# Fitting a minibinder to a transglycosylase SLT domain

The surface this binder covers is mostly helical, a stretch of alanine, leucine and aromatic side chains bordered by polar and charged ones. It belongs to a transglycosylase SLT domain-containing protein from Sphingomonadales. All structures and binding outcomes here are computational estimates, and none has been measured.

Target sequence: MMRFVPCLIGTLLCGAMIPSPAQARTRNPDEERLIGTCIHRASLGRPWLEKTLWGLRDQEAGWIGAEVANTNGTHDLGPLQINSWWVGRIAAHIGRPKAHVRHWLRFDSCFNAEAARWVFLSALRTTRDYWKAVGVYHSPTAWRQRNYIASVALHLSGRFGSDVFVLEPSPAAAQLK

Starting binder: MPRLTPPQAAERVADALQDVQDAIRAVADDPTPETRQRLEDKAQELMRNLKAYGEALERAARQQ

Co-folded model of the target and the binder:
């Protein structure tokens, strides 16, 4: 189940809601390298999945320790902003206590990236469509999904160039396997 | 021509992404010069829509 993002007026305004000017002004390069390593590991040798997780991370813009309140009482956790709705589901899946899973989602960037993979692949299995899965990762609401899809596509184009959409392996081509 | 709002531009990006996905399938099903050209055409259309979406976001941010 995907969360509602409280930023209804656009992606740029969501970015302007960064909680701390010091965090917005100063980004820890070691933390960014760790997040990148964790995304790479979570992709399990699938370049299309690694690119996907980067697109999601770029849009979500989370950080290690993040706990961002939503209007429905849930929180988005860690670098890839995993909604707390998933805590119980992940805990049941891996046989671990909810409190531990919640802590790991906030503070363990590799656990967070693996959870993001699991959530995205669950959406892909359900929707059988790559871009619908990207939208569902963010929200059950169709117009929010479309806005999110556009934002993620923009990040993918910026990070990987336009060839990400048309060359093998690509996110769209990979879903056909 | 009226300028698109961010939601309007996002809808066009989503439609263009579907067109690229369909064009990739068409090449996979029948790899001809025609199907490959349609894929390139749809990829170019997507890039134009992504540019327009970025511009719409910038306009909305300036009008705050």
């Amino acid at each position: 189940m995907m969360r509602f993002v409280p930023c209804l007026i656009g992606t740029l305004l969501c970015g302007a809601m960064i909680p701390s000017p010091a965090q917005a002004r100063t980004r820890n390069p070691d933390e960014e390298r760790l997040i990148g390593t964790c995304i790479h590991r979570a992709s399990l040798g699938r370049p299309w999945l690694e690119k996907t997780l980067w697109g999601l991370r770029d849009q979500e813009a989370g950080w290690i320790g993040a706990e961002v309140a939503n209007t429905n009482g849930t929180h988005d956790l860690g670098p890839l902003q995993i909604n707390s709705w998933w805590v119980g589901r992940i805990a049941a899946h891996i046989g671990r206590p909810k409190a531990h899973v919640r802590h790991w989602l906030r503070f363990d960037s590799c656990f967070n990236a693996e959870a993001a993979r699991w959530v995205f692949l669950s959406a892909l299995r359900t929707t059988r469509d790559y871009w619908k899965a990207v939208g569902v990762y963010h929200s059950p609401t169709a117009w929010r999904q479309r806005n999110y899809i556009a934002s993620v596509a923009l990040h993918l184009s910026g990070r990987f160039g336009s060839d990400v959409f048309v060359l093998e392996p690509s996110p769209a081509a990979a879903q056909l396997k | 021509m009226p300028r698109l709002t961010p939601p309007q531009a996002a809808e066009r990006v989503a439609d263009a992404l579907q067109d690229v996905q369909d064009a990739i399938r068409a090449v996979a099903d029948d790899p001809t010069p025609e199907t490959r050209q349609r894929l390139e055409d749809k990829a170019q259309e997507l890039m134009r829509n992504l540019k327009a979406y970025g511009e719409a976001l910038e306009r909305a941010a300036r009008q705050q």

The 64-residue binder meets the target with two helices. On the first, A10, V13 and A14 touch target N147, A150 and R146 respectively, and L17 lies against target W131, A153 and F165. On the second, L46, M47 and L50 gather around target F165, while Y53 hydrogen-bonds to target S151.

Each design is made from, and compared with, the best so far, called the working design. Substitutions are always in the binder, and residues numbered above 100 are always the target's.

## The polar borders and the nonpolar center

What does A10->Y + A43->K + Q64->R do to the starting binder?

Result: The modelled interface improves greatly, and this becomes the working design. Y10 reaches R146 as well as N147. Where A43 only grazed V166, K43 lies against S162 and V166 and forms a salt bridge with D163, a setting that suits lysine's long stem and charged tip. R64 makes no lasting contact. M47 and Y53 also gain contacts, so no single substitution can take the credit.

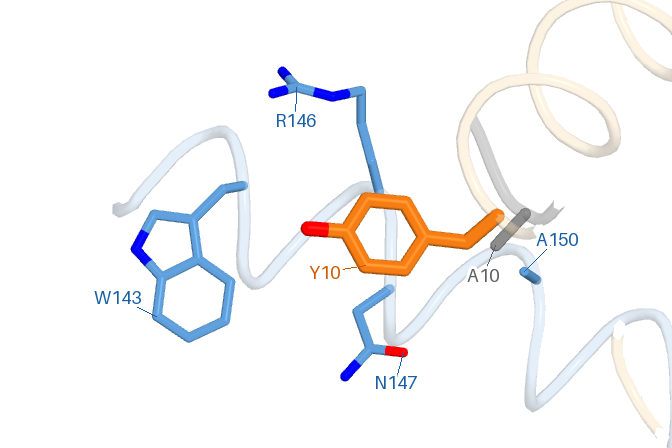
A10->Y beside target W143, R146, N147 and A150, with the old side chain gray, the new one orange and target residues blue. Only one of the repeated predictions is pictured each time, with dashes for its possible hydrogen bonds; the description keeps to bonds found in a majority of the models.

How does V20->A + L46->Y + R64->M fare?

Result: It is a far poorer predicted binder, with no reliable placement on the target. L46 rested on F165 and V20 brushed it, while R64 was free. Shrinking one neighbor of that ring and making another larger and more polar may spoil the fit.

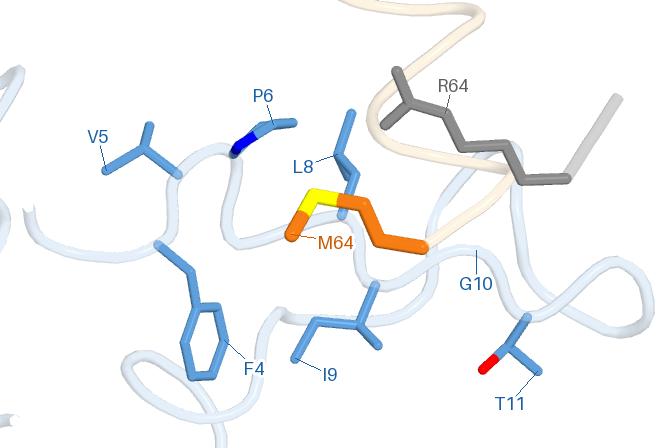
R64->M laid onto the earlier pose, with target F4, V5, P6 and L8.

What follows from Y10->Q + L50->V + G54->W?

Result: The modelled interface deteriorates sharply, and the binder's position becomes uncertain. L50 sat among A153, L154 and F165, and G54 just met L154. Valine may be too short for the first site, and tryptophan too bulky for the second. The Y10 ring is lost too.

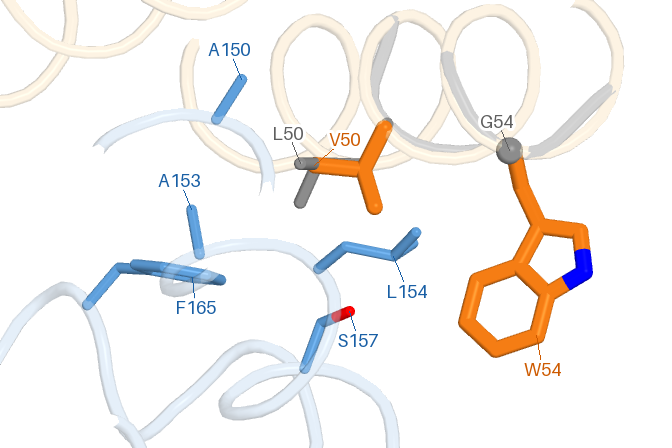
L50->V + G54->W overlaid on the earlier pose, near target A153, L154 and F165.

And V13->E + E58->D + A61->D?

Result: This is computed to be highly unfavorable, with no dependable bound arrangement. Of the three original residues, only V13 had a steady contact, with A150. The likeliest cost is a charge placed against a methyl group that cannot compensate for it.

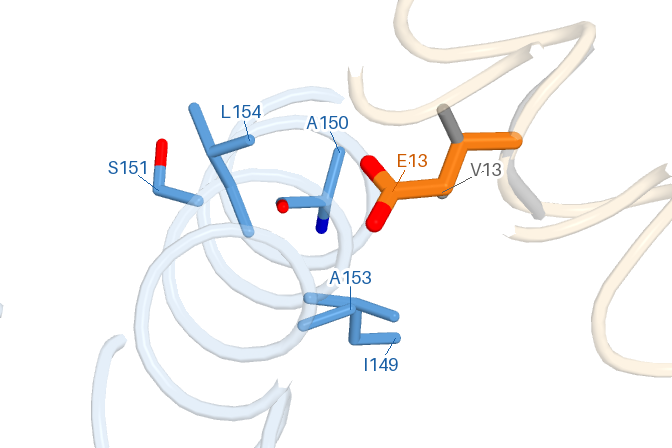
V13->E on the earlier pose, facing target I149, A150 and A153.

## Around target F165 and D163

What happens with Y10->S + L17->W + K43->M?

Result: By the model, the design is much less likely to bind, and its position is unresolved. Tryptophan may overfill the space L17 occupied between W131, A153 and F165. Methionine cannot replace the K43 salt bridge to D163, and serine lacks the reach of Y10.

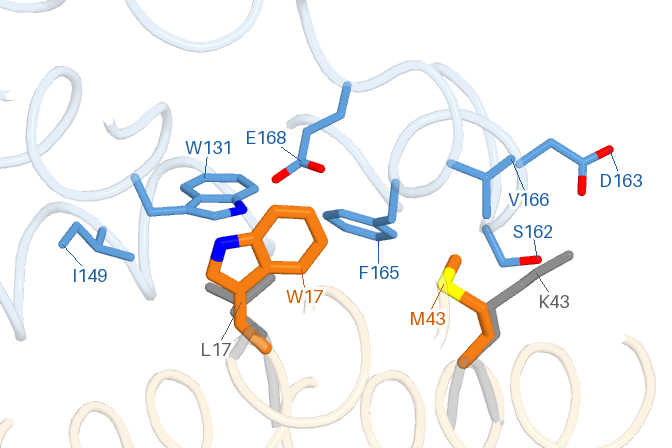
L17->W + K43->M superimposed on the earlier pose, with target W131, D163 and F165.

Where does I24->A + K43->S + L50->M lead?

Result: The modelled interaction gets much weaker, leaving no trustworthy pose. I24 and K43 both leaned on V166, so shortening them probably uncovers it, besides removing the partner of D163. Methionine keeps position 50 nonpolar, but its own effect cannot be separated.

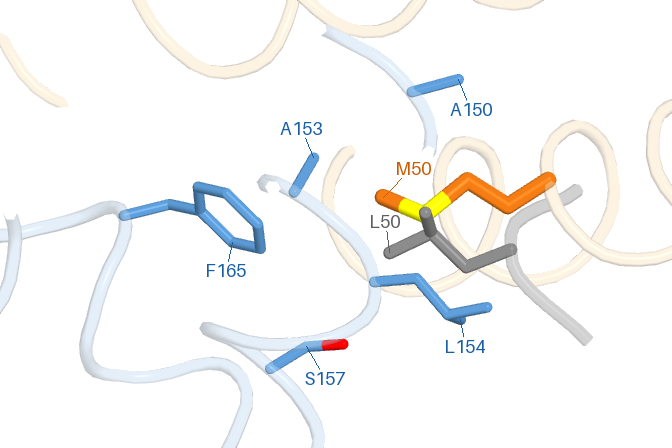
L50->M among target A153, L154, S157 and F165.

What about K43->I + M47->N + Q63->A?

Result: Predicted binding is far poorer, and no clear complex emerges. Isoleucine has no charge to offer D163, and asparagine is shorter and more polar than M47, which lay along S157 and S162. Q63 had no steady contact and probably matters less.

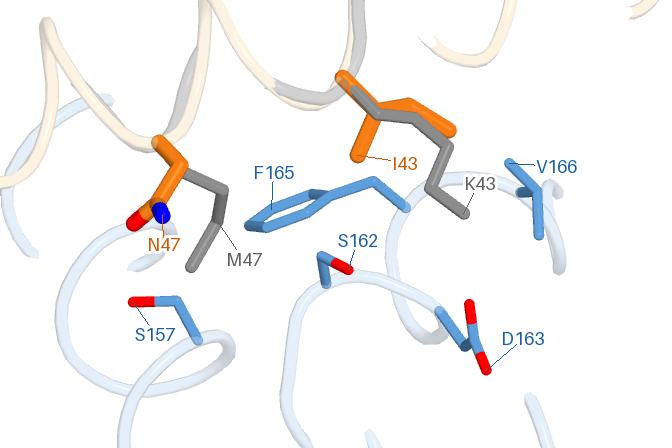
K43->I + M47->N laid onto the earlier pose, by target S157, S162 and D163.

How does K43->T + L50->Y + R64->L compare?

Result: The combination is computed to be very unfavorable, with no settled pose. The salt-bridging lysine is again removed, and a tyrosine at 50 would have to fit a ring and a hydroxyl into leucine's nonpolar site. Either could explain the loss.

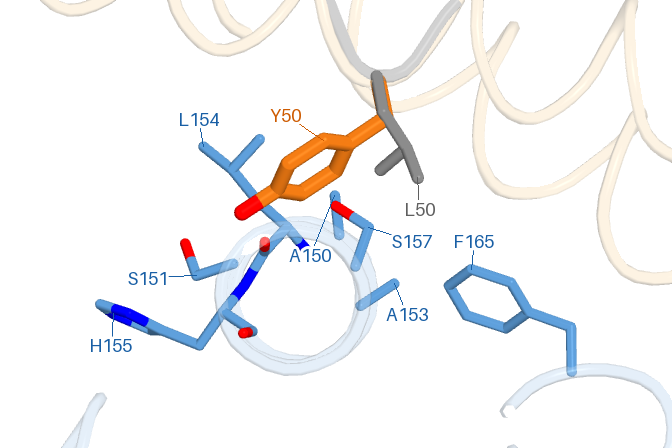
L50->Y on the earlier pose, amid target A153, L154 and F165.

## The edge at target R146 and N147

What is the effect of Y10->A + Q21->I + Y53->F?

Result: The modelled interaction is about unchanged, and the working design stays. A10 keeps N147 but loses R146, and I21 touches W131 more lightly than Q21 did. F53 still lies on A150, S151 and L154, without the hydrogen bonds to N147 and S151. Unless the effects offset each other, neither the Y10 ring nor the Y53 hydroxyl is essential.

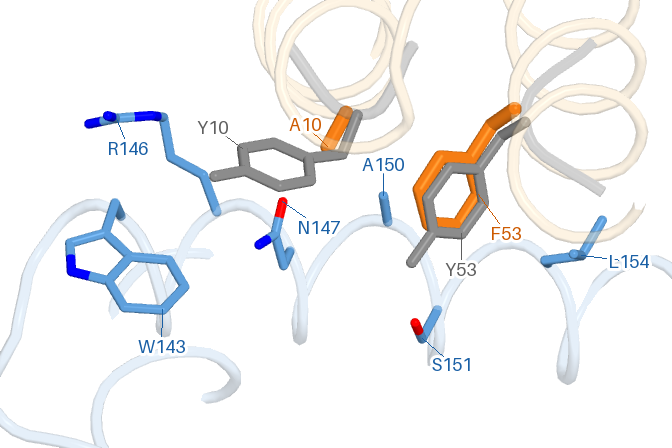
Y53->F + Y10->A with target R146, N147, S151 and L154.

What comes of E11->F + R62->S + R64->M?

Result: The design is far less likely to bind, by the model, which cannot place it reliably. E11 lay against R146 and formed a salt bridge with it, whereas R62 and R64 had no lasting contacts. Loss of that charge pair is the simplest inference.

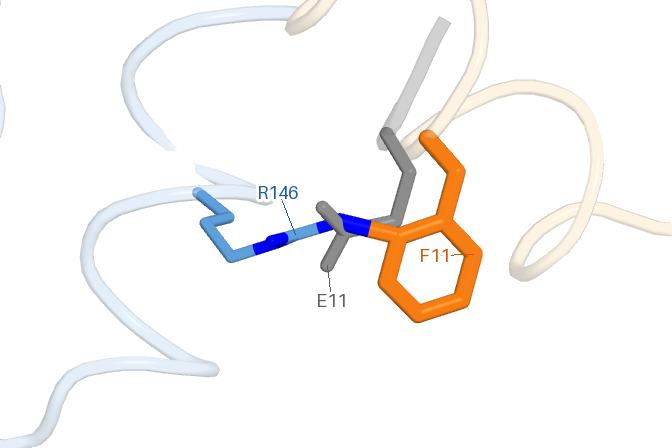
E11->F next to target R146.

How does the interface respond to E11->L + V20->L + L39->G?

Result: The modelled interface deteriorates greatly, and the binder shifts. L11 only grazes R146, L20 brushes F165 and L167, and G39 gives up leucine's packing on V166. New contacts form elsewhere with D129, L167 and P169, but L17 loses F165, K43 loses V166 and M47 loses S157. The missing salt bridge and a helix-loosening glycine may both contribute.

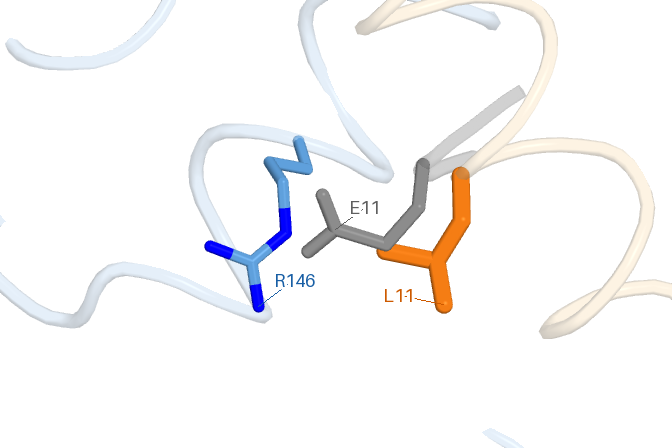
E11->L beside target R146.

## The side facing target W131 and the neighboring helix

What does E11->L + L17->H + M47->H bring?

Result: The modelled interaction becomes far weaker, with no credible placement. Besides losing the E11 salt bridge, the binder puts polar rings where L17 met W131, A153 and F165 and where M47 met S157 and S162. Histidine probably fills these sites poorly.

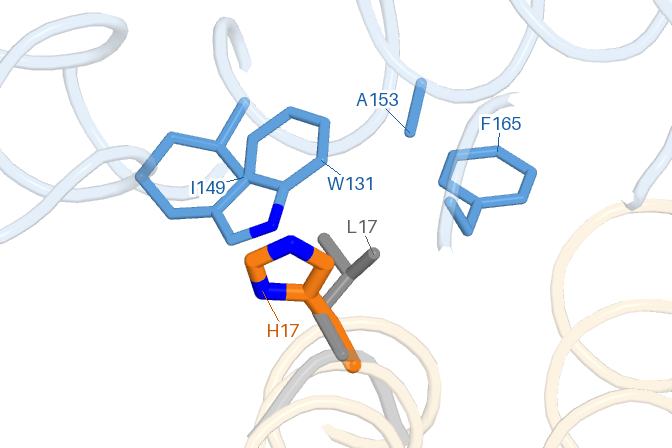
L17->H overlaid on the earlier pose, among target W131, I149, A153 and F165.

What happens with A14->V + Q18->Y + G54->A?

Result: This is a better predicted binder, and all three substitutions join the working design. A14 and Q18 had no steady contacts in the previous one. Now V14 rests on R146 and I149, and Y18 lies against W131 and D129, hydrogen-bonding to the latter. A54 settles onto L154, which glycine hardly reached. Each seems to fill unused space, though their shares are unknown.

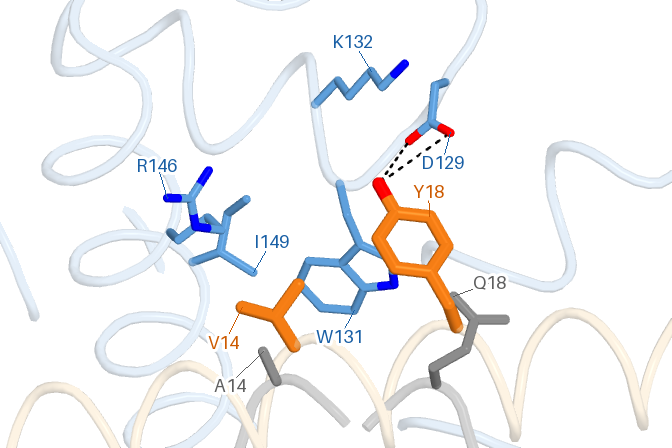
Q18->Y + A14->V with target D129, W131, R146 and I149.

How does Y18->Q + K43->A + A52->E fare from there?

Result: It is computed to be strongly unfavorable, and the pose is uncertain. Two reversions remove the Y18 contacts with D129 and W131 and the K43 salt bridge, while A52 had no steady contact. Since an earlier working design managed with Q18, suspicion falls mainly on losing K43.

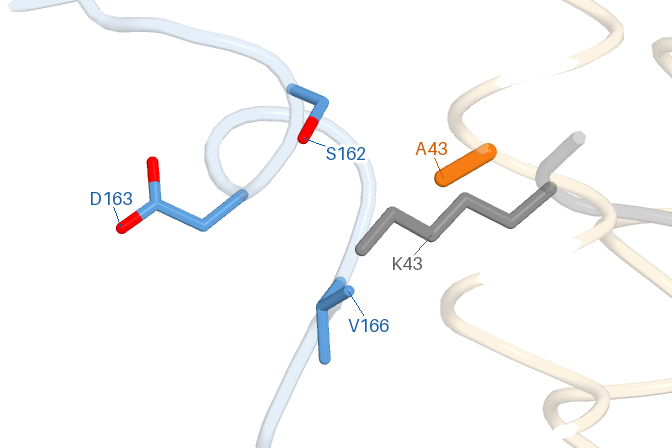
K43->A opposite target S162, D163 and V166.

And R3->E + V13->K + V20->S?

Result: By the model, binding is much less likely, with no well-defined complex. R3 was free, V13 rested on A150, and V20 skimmed F165 and V166. Both charges at 13 have now accompanied large losses, suggesting a need for a nonpolar residue, although serine at 20 may add to the cost.

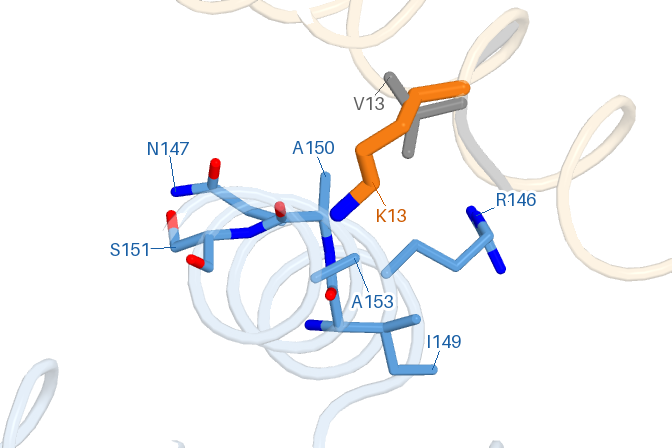
V13->K laid onto the earlier pose, near target R146, I149 and A150.

## Across both binder helices

What follows from R3->K + E11->R + L50->V?

Result: The modelled interaction gets much weaker. R11 puts a positive charge near R146, turning an attraction into a likely repulsion. V50 keeps L154 but loses A153 and F165, and a new contact between M47 and F165 apparently does not compensate. Position 3 stays out of steady contact.

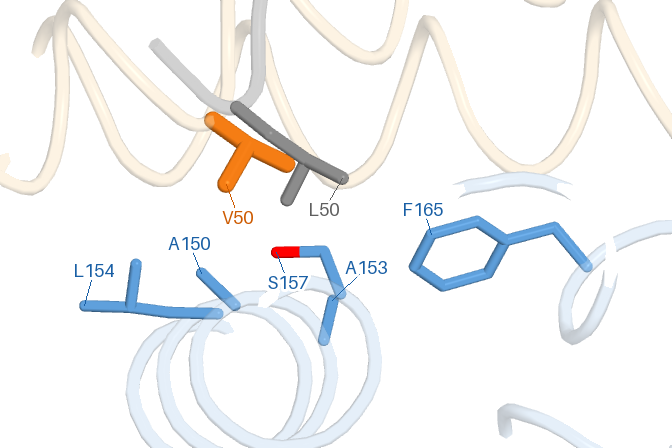
L50->V facing target A153, L154 and F165.

Where does Q21->I + I24->K + N49->Y lead?

Result: Predicted binding stays about level, so these substitutions are not kept. Position 21 trades packing on A172 for a light touch on W131. K24, replacing a loosely engaged isoleucine, rests on V166 and hydrogen-bonds to the backbone of V166 and L167. Position 49 has no steady contact either way. Extra hydrogen bonds at an edge may gain little because water competes for them.

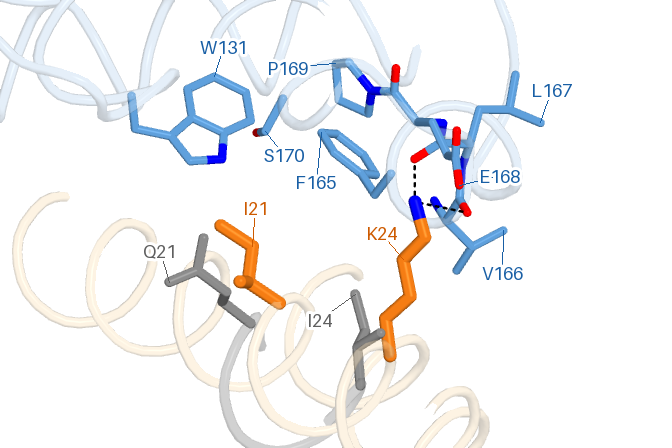
I24->K + Q21->I with target W131, V166, L167 and S170.

What does Y10->H + L17->M + Y18->K do?

Result: The modelled interface deteriorates severely, and no reliable pose remains. Lysine might pair with D129 but lacks the ring Y18 laid on W131, and flexible methionine may fit near F165 less snugly than L17. The contribution of histidine, replacing Y10 by R146 and N147, is unclear.

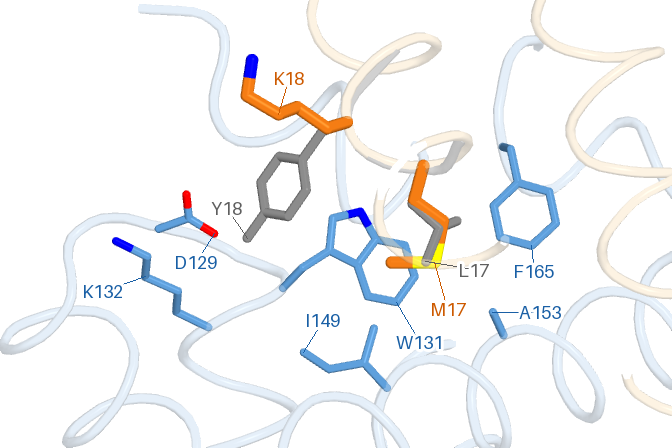
L17->M + Y18->K on the earlier pose, with target D129, W131 and F165.

## The whole interface

The best design carries A10->Y + A14->V + Q18->Y + A43->K + G54->A + Q64->R. It is a far better predicted binder than the start, and its interface is modelled with confidence.

Final binder: MPRLTPPQAYERVVDALYDVQDAIRAVADDPTPETRQRLEDKKQELMRNLKAYAEALERAARQR

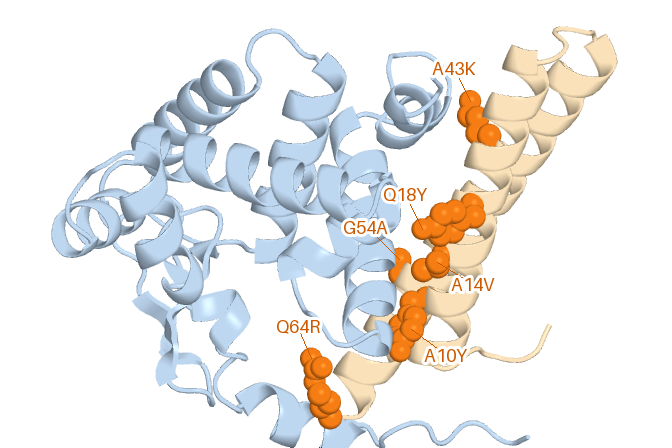
The final complex, with the target pale blue, the binder pale orange and side chains that differ from the start as orange spheres.

The predictions favor a closely fitted nonpolar center: binder V13 on target A150, leucines at 17, 46 and 50 around target F165, M47 and L39 alongside, and an aromatic ring at 53. They also favor a charge pair on each flank, binder E11 with target R146 and binder K43 with target D163. Valine at 14, tyrosine at 18 and alanine at 54 together extend the packing. Binder positions 10, 21, 24 and 49 and the Y53 hydroxyl appear more forgiving.

Because substitutions came in groups, the cautions are inferences. The predictions favor keeping charge away from 13, large or polar rings away from the central leucines, and bulk away from 54. They also argue against shortening L50 or L39, or giving up either salt bridge.